The surface this nanobody covers, on a lipoprotein from Rhodobacterales, consists of strands rich in aromatic side chains, bordered by loops containing asparagine and glycine. All structures and binding effects described here are computed, not measured.

Target: MILRIALACTLVATPLMATEWRLKEGDRPLNSSELEALAGRTLTFYDDGRSTYSAGGSFSYTYSPANGGGTAFGTYHIAEDGSICTRFRNGLGRCDLYVLNGTRMLLITETGERYPVRPE

Starting nanobody: QVQLQESGGGLVQAGGSLRLSCAASGSTFSKYRMGWYRQAPGKQRELVAVIEDESTNYADSVKGRFTISRDNAKNTVYLQMDSLRPEDTAVYYCNALFPILGQREYWGQGTQVTVSS

Predicted starting complex, target first:
């Protein structure tokens, strides 16, 4: 008769180390409903580049005329840590965190750069 | 980080040709939008050409004369400049741009192109 050792694996998934987002005083990450509301929006950054979020997870970035115009296409999803992760068709990917600071919206990169979004 | 170094500038007569090279360091070169910009004395820096994947775009003033290309195996972007004119005289800068990072770009130090009449 084969001895079976019951391996009681406590399924403590090691939490994935979330990216350490470099927040400043007054930064509030967007909540779930605010993140879902990105669908259907185009956000314009102060350099006139534009991010467009579509229902169904399609994403595009349109370069300003000063940067030669044109559009990079891809997909996005909302990550577990509340960031927005994009993957472009060329395989390039990134995650960024949207925050509000007062009424100003900013995008924060994984390396801590801050990109203001123009008011609508 | 991406570091960029231009080469291939110099003095050339009008109607001549030059080929600029921009060597990039960094593991993600092939994924960046690469570009050439130029700045003549007393003028603002202006776009010359961009390449992203297989797509190219050119300033109107250089269309049909300049060709941007990329060799991903060598991490190098090129600007072939034909039918050069004195007004093409400028410092030429290579740049690397990530989508959404347009406010934060990587620039080379520049290479001088001088076109004599």
């Amino acid at each position: 008769m084969i001895l079976r050792i019951a391996l009681a694996c406590t399924l403590v998934a090691t939490p994935l180390m979330a990216t350490e987002w470099r927040l400043k005083e007054g930064d509030r990450p967007l909540n779930s409903s605010e993140l879902e509301a990105l669908a259907g929006r185009t956000l314009t950054f102060y350099d006139d580049g534009r991010s467009t979020y579509s229902a169904g997870g399609s994403f595009s970035y349109t370069y300003s005329p000063a940067n030669g115009g044109g559009t990079a296409f891809g997909t996005y999803h909302i990550a577990e840590d509340g960031s927005i992760c994009t993957r472009f068709r060329n395989g390039l990917g990134r995650c960024d965190l949207y925050v509000l600071n007062g009424t100003r919206m900013l995008l924060i990169t994984e390396t801590g750069e801050r990109y203001p979004v123009r008011p609508e | 980080q991406v570091q960029l170094q231009e080469s291939g500038g110099g003095l050339v007569q009008a109607g001549g040709s030059l080929r600029l090279s921009c060597a990039a360091s960094g593991s993600t070169f092939s994924k960046y939008r690469m570009g050439w910009y130029r700045q003549a004395p007393g003028k603002q820096r202006e776009l010359v050409a961009v390449i992203e994947d297989e797509s190219t775009n050119y300033a109107d003033s250089v269309k049909g004369r300049f060709t941007i290309s990329r060799d991903n195996a060598k991490n190098t972007v090129y600007l072939q400049m034909d039918s050069l004119r004195p007004e093409d005289t400028a410092v030429y800068y290579c740049n690397a741009l990530f989508p959404i990072l347009g406010q934060r770009e990587y620039w080379g130090q520049g290479t001088q192109v001088t076109v004599s009449s």

Numbering runs sequentially along each chain, not by an antibody scheme. Initially, the binder's CDR3 loop lies across target Y61, Y63, F88 and R94, while CDR1, CDR2 and framework Y37 hydrogen-bond to the target's N67–G69 loop. Binder E52 packs against and hydrogen-bonds to target Y63. Each step makes replacements in the template, the best design so far; the residues they touch are the target's.

## Step 1: L101P

L101, in CDR3, rests on target Y115. Should we expect proline to leave binding intact, or change it?

Predicted binding changes for the better, and this variant becomes the template. P101 packs against F45 and Y61 instead. Its compact ring probably suits these aromatics and may stiffen the loop.

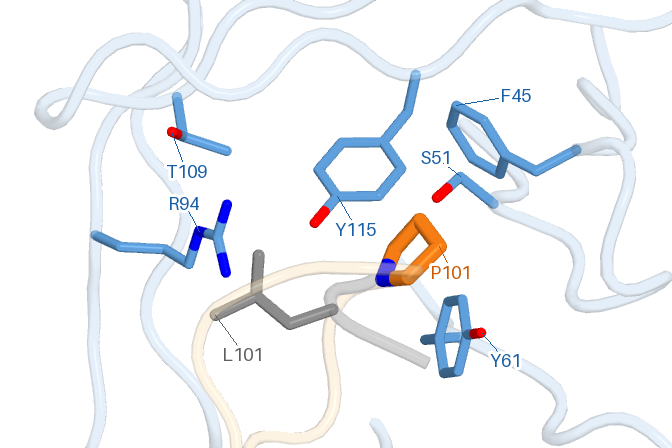
L101P near target F45, Y61 and Y115, with the old side chain gray, the new one orange and target residues blue. Dashes in these pictures mark polar contacts in a single prediction; a bond that most other predictions lack is treated as absent in the text.

## Step 2: R33S, L97F, P99I

R33, in CDR1, lies on target Y63 and hydrogen-bonds to the N67–G69 backbone. In CDR3, L97 touches Y63 and N67, and P99 touches Y63, A72 and F88. Will these replacements strengthen binding?

No, predicted binding is far weaker, with no reliable placement on the target. Serine cannot match arginine's reach, though either CDR3 replacement could also be responsible.

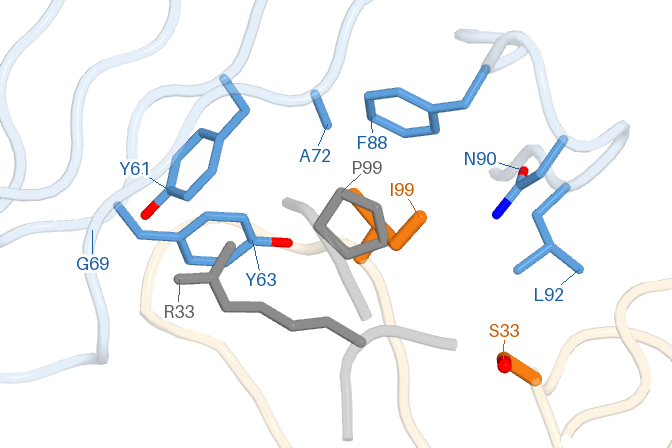
R33S and P99I near target Y63, G69, A72 and F88.

## Step 3: V50S, F98E, P101Y

V50, in CDR2, grazes target N67 and G68. F98 contacts F88 and L92–R94, and P101 contacts F45 and Y61. Is this variant better, worse or tied?

It is predicted to be far worse. Its position on the target is uncertain, so contacts cannot identify the cause.

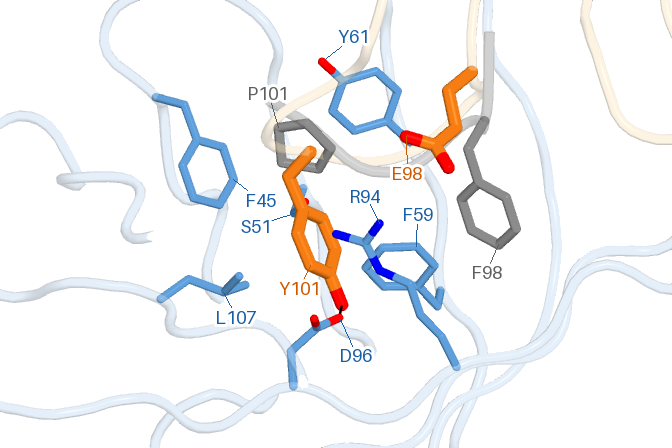
F98E and P101Y near target F45, Y61 and R94.

## Step 4: F98E, I100G, Q103L

F98 covers target F88 and L92–R94, I100 lies against F59, T86, F88 and R94, and Q103 skims R94 and T109. Is binding preserved?

It is preserved and greatly improved in the prediction, so all three carry forward. E98 keeps only L92, G100 makes light contacts, and L103 settles onto Y61 and Y63. Glycine may let CDR3 reseat while leucine covers the tyrosine rings, but neither effect is isolated. Evidently F98E is tolerable in this company.

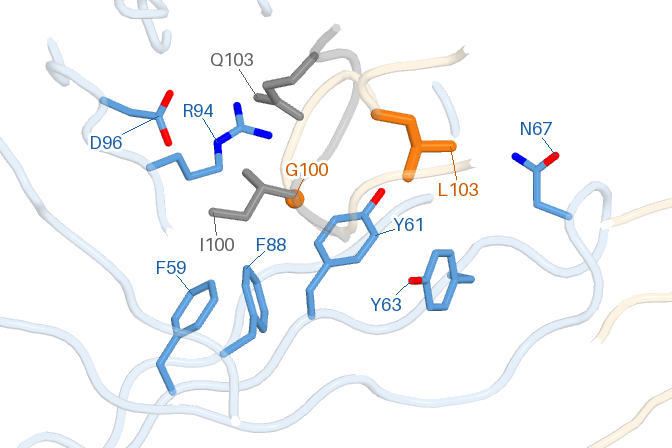
I100G and Q103L near target Y61, Y63, F88 and R94.

## Step 5: L97A, E105D

In CDR3, L97 now only brushes target Y63, and E105 has no lasting contact. Should shortening both change binding?

It changes for the better in the model, giving a new template. Neither new residue steadily touches the target, while binder L103 trades Y61 for N67. The benefit may come indirectly, through loop shape.

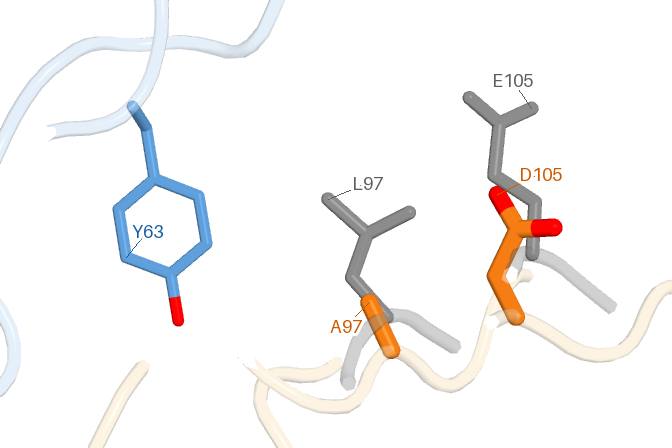
L97A and E105D, shown with target Y63.

## Step 6: Y32G, P99G

Y32, in CDR1, has no stable target contact, while P99 sits on A72 and F88. Will two glycines tighten binding?

No, computed binding is much weaker. G32 grazes N90, and G99 makes backbone hydrogen bonds to Y63 and R94, but the proline's packing is gone and binder E52 leaves Y63. Added flexibility may also cost.

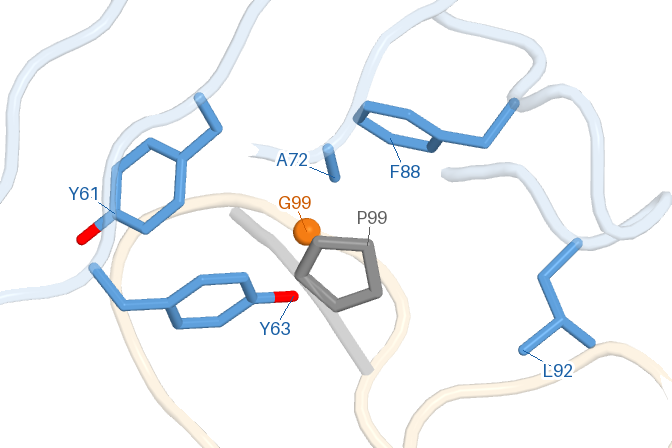
P99G near target Y63, A72 and F88.

## Step 7: K31L, R33H, R104W

K31, in CDR1, touches target L92 and makes a backbone hydrogen bond to N90. R33 holds Y63, N67 and G69, and R104, in CDR3, sits near the like-charged R94. Better, worse or a tie?

Far worse, by prediction. W104 packs on T111 and E113, but L31 loses the N90 bond, H33 misses G69, and binder Y37 releases N67. The lost hydrogen bonds plausibly outweigh any relief from repulsion.

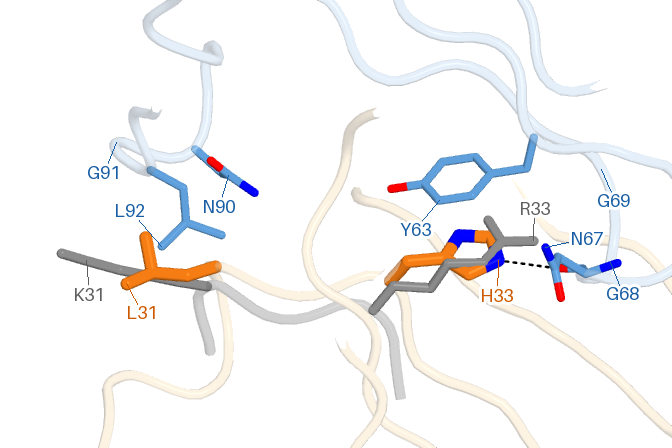
K31L and R33H near target Y63, N67, G69 and N90.

## Step 8: G100S, G102D

In CDR3, the G100 backbone hydrogen-bonds to target Y61, and G102 lightly touches D47 and Y115. Does binding survive these replacements?

Predicted binding is sharply reduced. S100 hydrogen-bonds to R94, and both D102 and binder E98 form salt bridges with it, yet P101 loses its backbone bond there. The loop may need a glycine's freedom more than extra polar contacts.

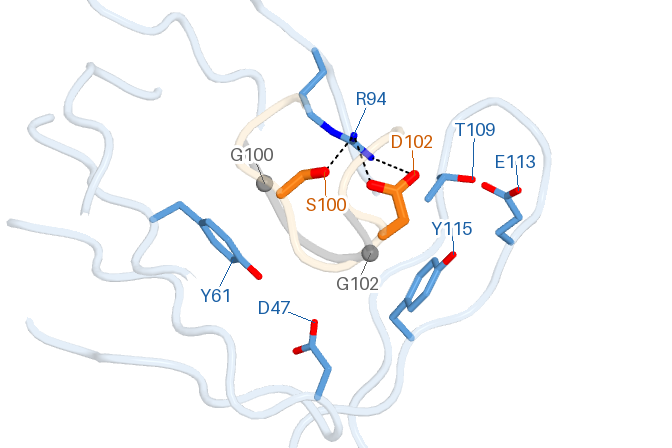
G100S and G102D near target Y61, R94 and Y115.

## Step 9: G100Y, P101S, R104S

G100 bonds to target Y61, P101 packs against F45, Y61 and L107, and R104 neighbors R94. Should we expect binding to hold or shift?

It shifts far for the worse in the prediction. Y100 reaches Y53, F59, F88 and R94, but S101 retains only Y61, and S104 makes glancing contacts. Binder E52 leaves Y63, suggesting that the reshaped loop unsettles its neighbors.

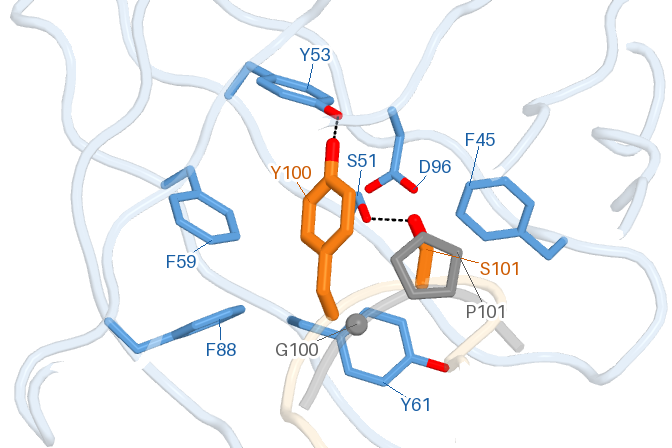
G100Y and P101S near target F45, Y53, F59 and Y61.

## Step 10: L103P

L103 lies against target Y63 and N67. Will proline engage the target more strongly?

No, less strongly, as modelled. P103 merely brushes E113, and binder E52 loses Y63. Proline probably lacks the reach to cover this patch.

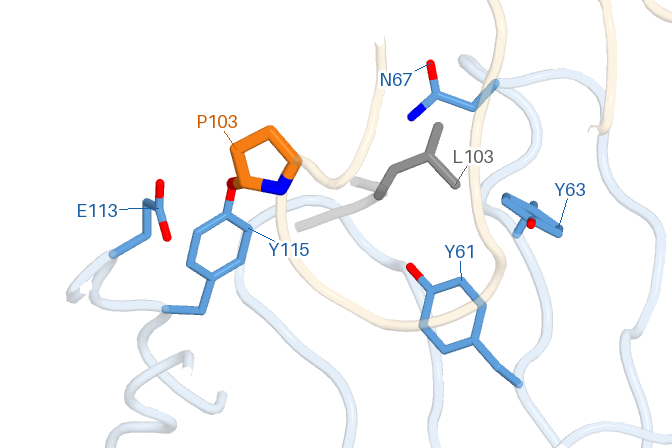
L103P near target Y63, N67 and E113.

## Step 11: R33I, V50L

R33 packs on target Y63 and bonds to the N67 and G69 backbone, while V50 grazes N67 and G68. Does this pair rank better, worse or level?

Its predicted binding is far worse, and no dependable pose emerges. Isoleucine's side chain cannot donate hydrogen bonds, a likely cost, though leucine could also crowd the target loop.

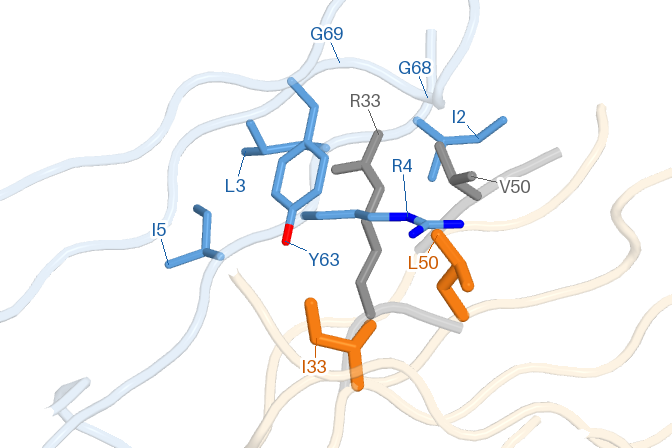
R33I and V50L, shown with target Y63, G68 and G69.

## Step 12: L103N, R104S

L103 covers target Y63 and N67, and R104 lies close to R94. Is binding preserved with smaller polar residues?

No, computed binding drops steeply. N103 only skims Y115, S104 only skims E113, and binder E52 disengages from Y63. Losing leucine's nonpolar packing may explain part of this.

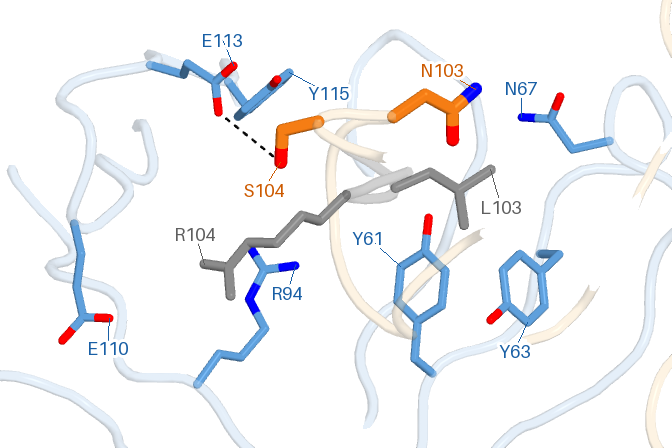
L103N and R104S near target Y63, N67, E113 and Y115.

## Step 13: Y32H, R33S, E98I

Y32 has no steady partner, R33 grips target Y63, N67 and G69, and E98 rests on L92. Should binding stay intact or change?

It is predicted to change greatly for the worse, leaving no trustworthy pose. R33S is again a suspect, but is not tested alone.

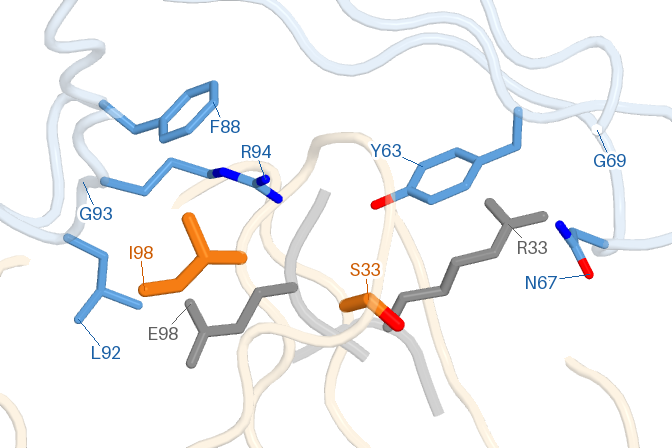
R33S and E98I near target Y63, N67, G69 and L92.

## Step 14: L103F

L103 packs against target Y63 and N67. Will an aromatic ring bind there more strongly?

No, the model has it binding less strongly. F103 keeps both partners, but binder E52 loses its hydrogen bond and packing with Y63. The larger ring may disturb how that tyrosine meets CDR2.

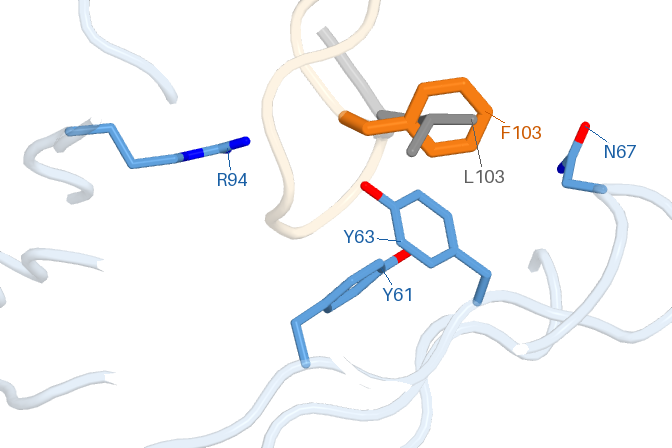
L103F near target Y61, Y63 and N67.

## Step 15: L103W

Tryptophan now replaces the same leucine on target Y63 and N67. Better, worse or tied?

Far worse, according to the prediction. W103 also touches both residues, and binder E52 again loses Y63. The greater penalty than with phenylalanine suggests limited room.

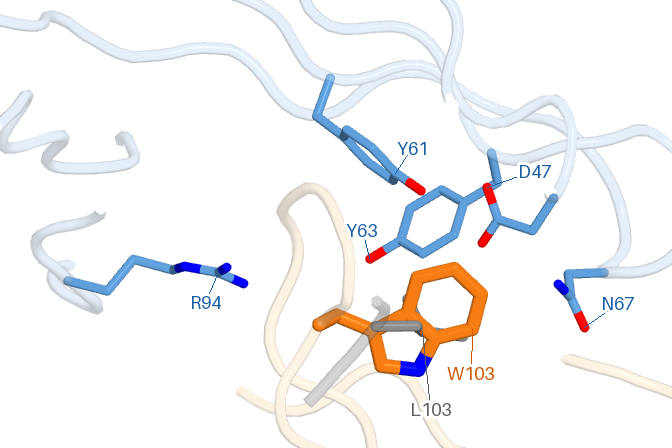
L103W near target Y61, Y63 and N67.

## Step 16: P101Y

P101 nestles against target F45, Y61 and L107, with a backbone hydrogen bond to R94. Is binding preserved with tyrosine?

No, expected binding is much reduced. Y101 keeps F45, Y61 and the R94 bond, and exchanges L107 for D47 and Y115, but binder E52 and L103 both lose Y63. Its bulk probably shifts the binder, and may have contributed in step 3.

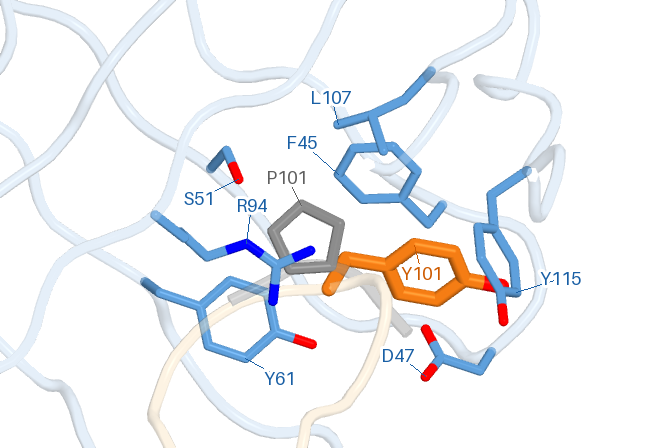
P101Y near target F45, Y61, L107 and Y115.

## Step 17: Y32R, R33L, E98V

Y32 lacks a steady contact, R33 holds target Y63, N67 and G69, and E98 touches L92. Should these replacements alter binding?

Yes, predicted binding becomes far worse, with no credible placement. Losing arginine's hydrogen bonds is a plausible cause, though the other replacements may share responsibility.

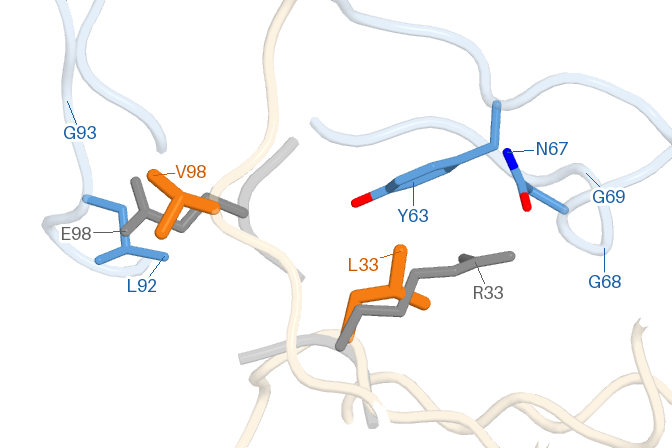
R33L and E98V, overlaid on the template's pose, near target Y63, N67, G69 and L92.

## What the target wants

The best design comes from step 5 and carries L97A, F98E, I100G, L101P, Q103L and E105D. It is predicted to bind far better than the start, with a confidently modelled interface.

Final nanobody: QVQLQESGGGLVQAGGSLRLSCAASGSTFSKYRMGWYRQAPGKQRELVAVIEDESTNYADSVKGRFTISRDNAKNTVYLQMDSLRPEDTAVYYCNAAEPGPGLRDYWGQGTQVTVSS

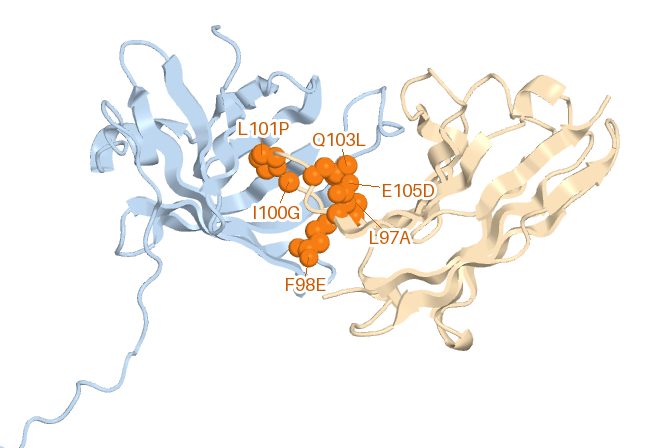
The final complex, with the target pale blue, the binder pale orange and side chains that differ from the start as orange spheres.

The predictions favor a compact CDR3: proline at 99 against target A72 and F88, glycine at 100 bonding to Y61, proline at 101 against F45, Y61 and L107, and medium-sized, nonpolar leucine at 103 on Y63 and N67. Single replacements support the choices at 101 and 103; those at 99 and 100 rest on combined changes.

They also favor keeping the binder's hydrogen bonds from R33, Y37 and N57 to the target's N67–G69 loop, from the K31 backbone to N90, and from E52 to Y63. Every variant lacking R33 fares far worse, although each carries other replacements, and loss of the E52 bond repeatedly accompanies weaker predicted binding.

The predictions disfavor aromatics at 101 or 103, proline at 103, and new contacts, even salt bridges, gained at the expense of the fit around target Y63.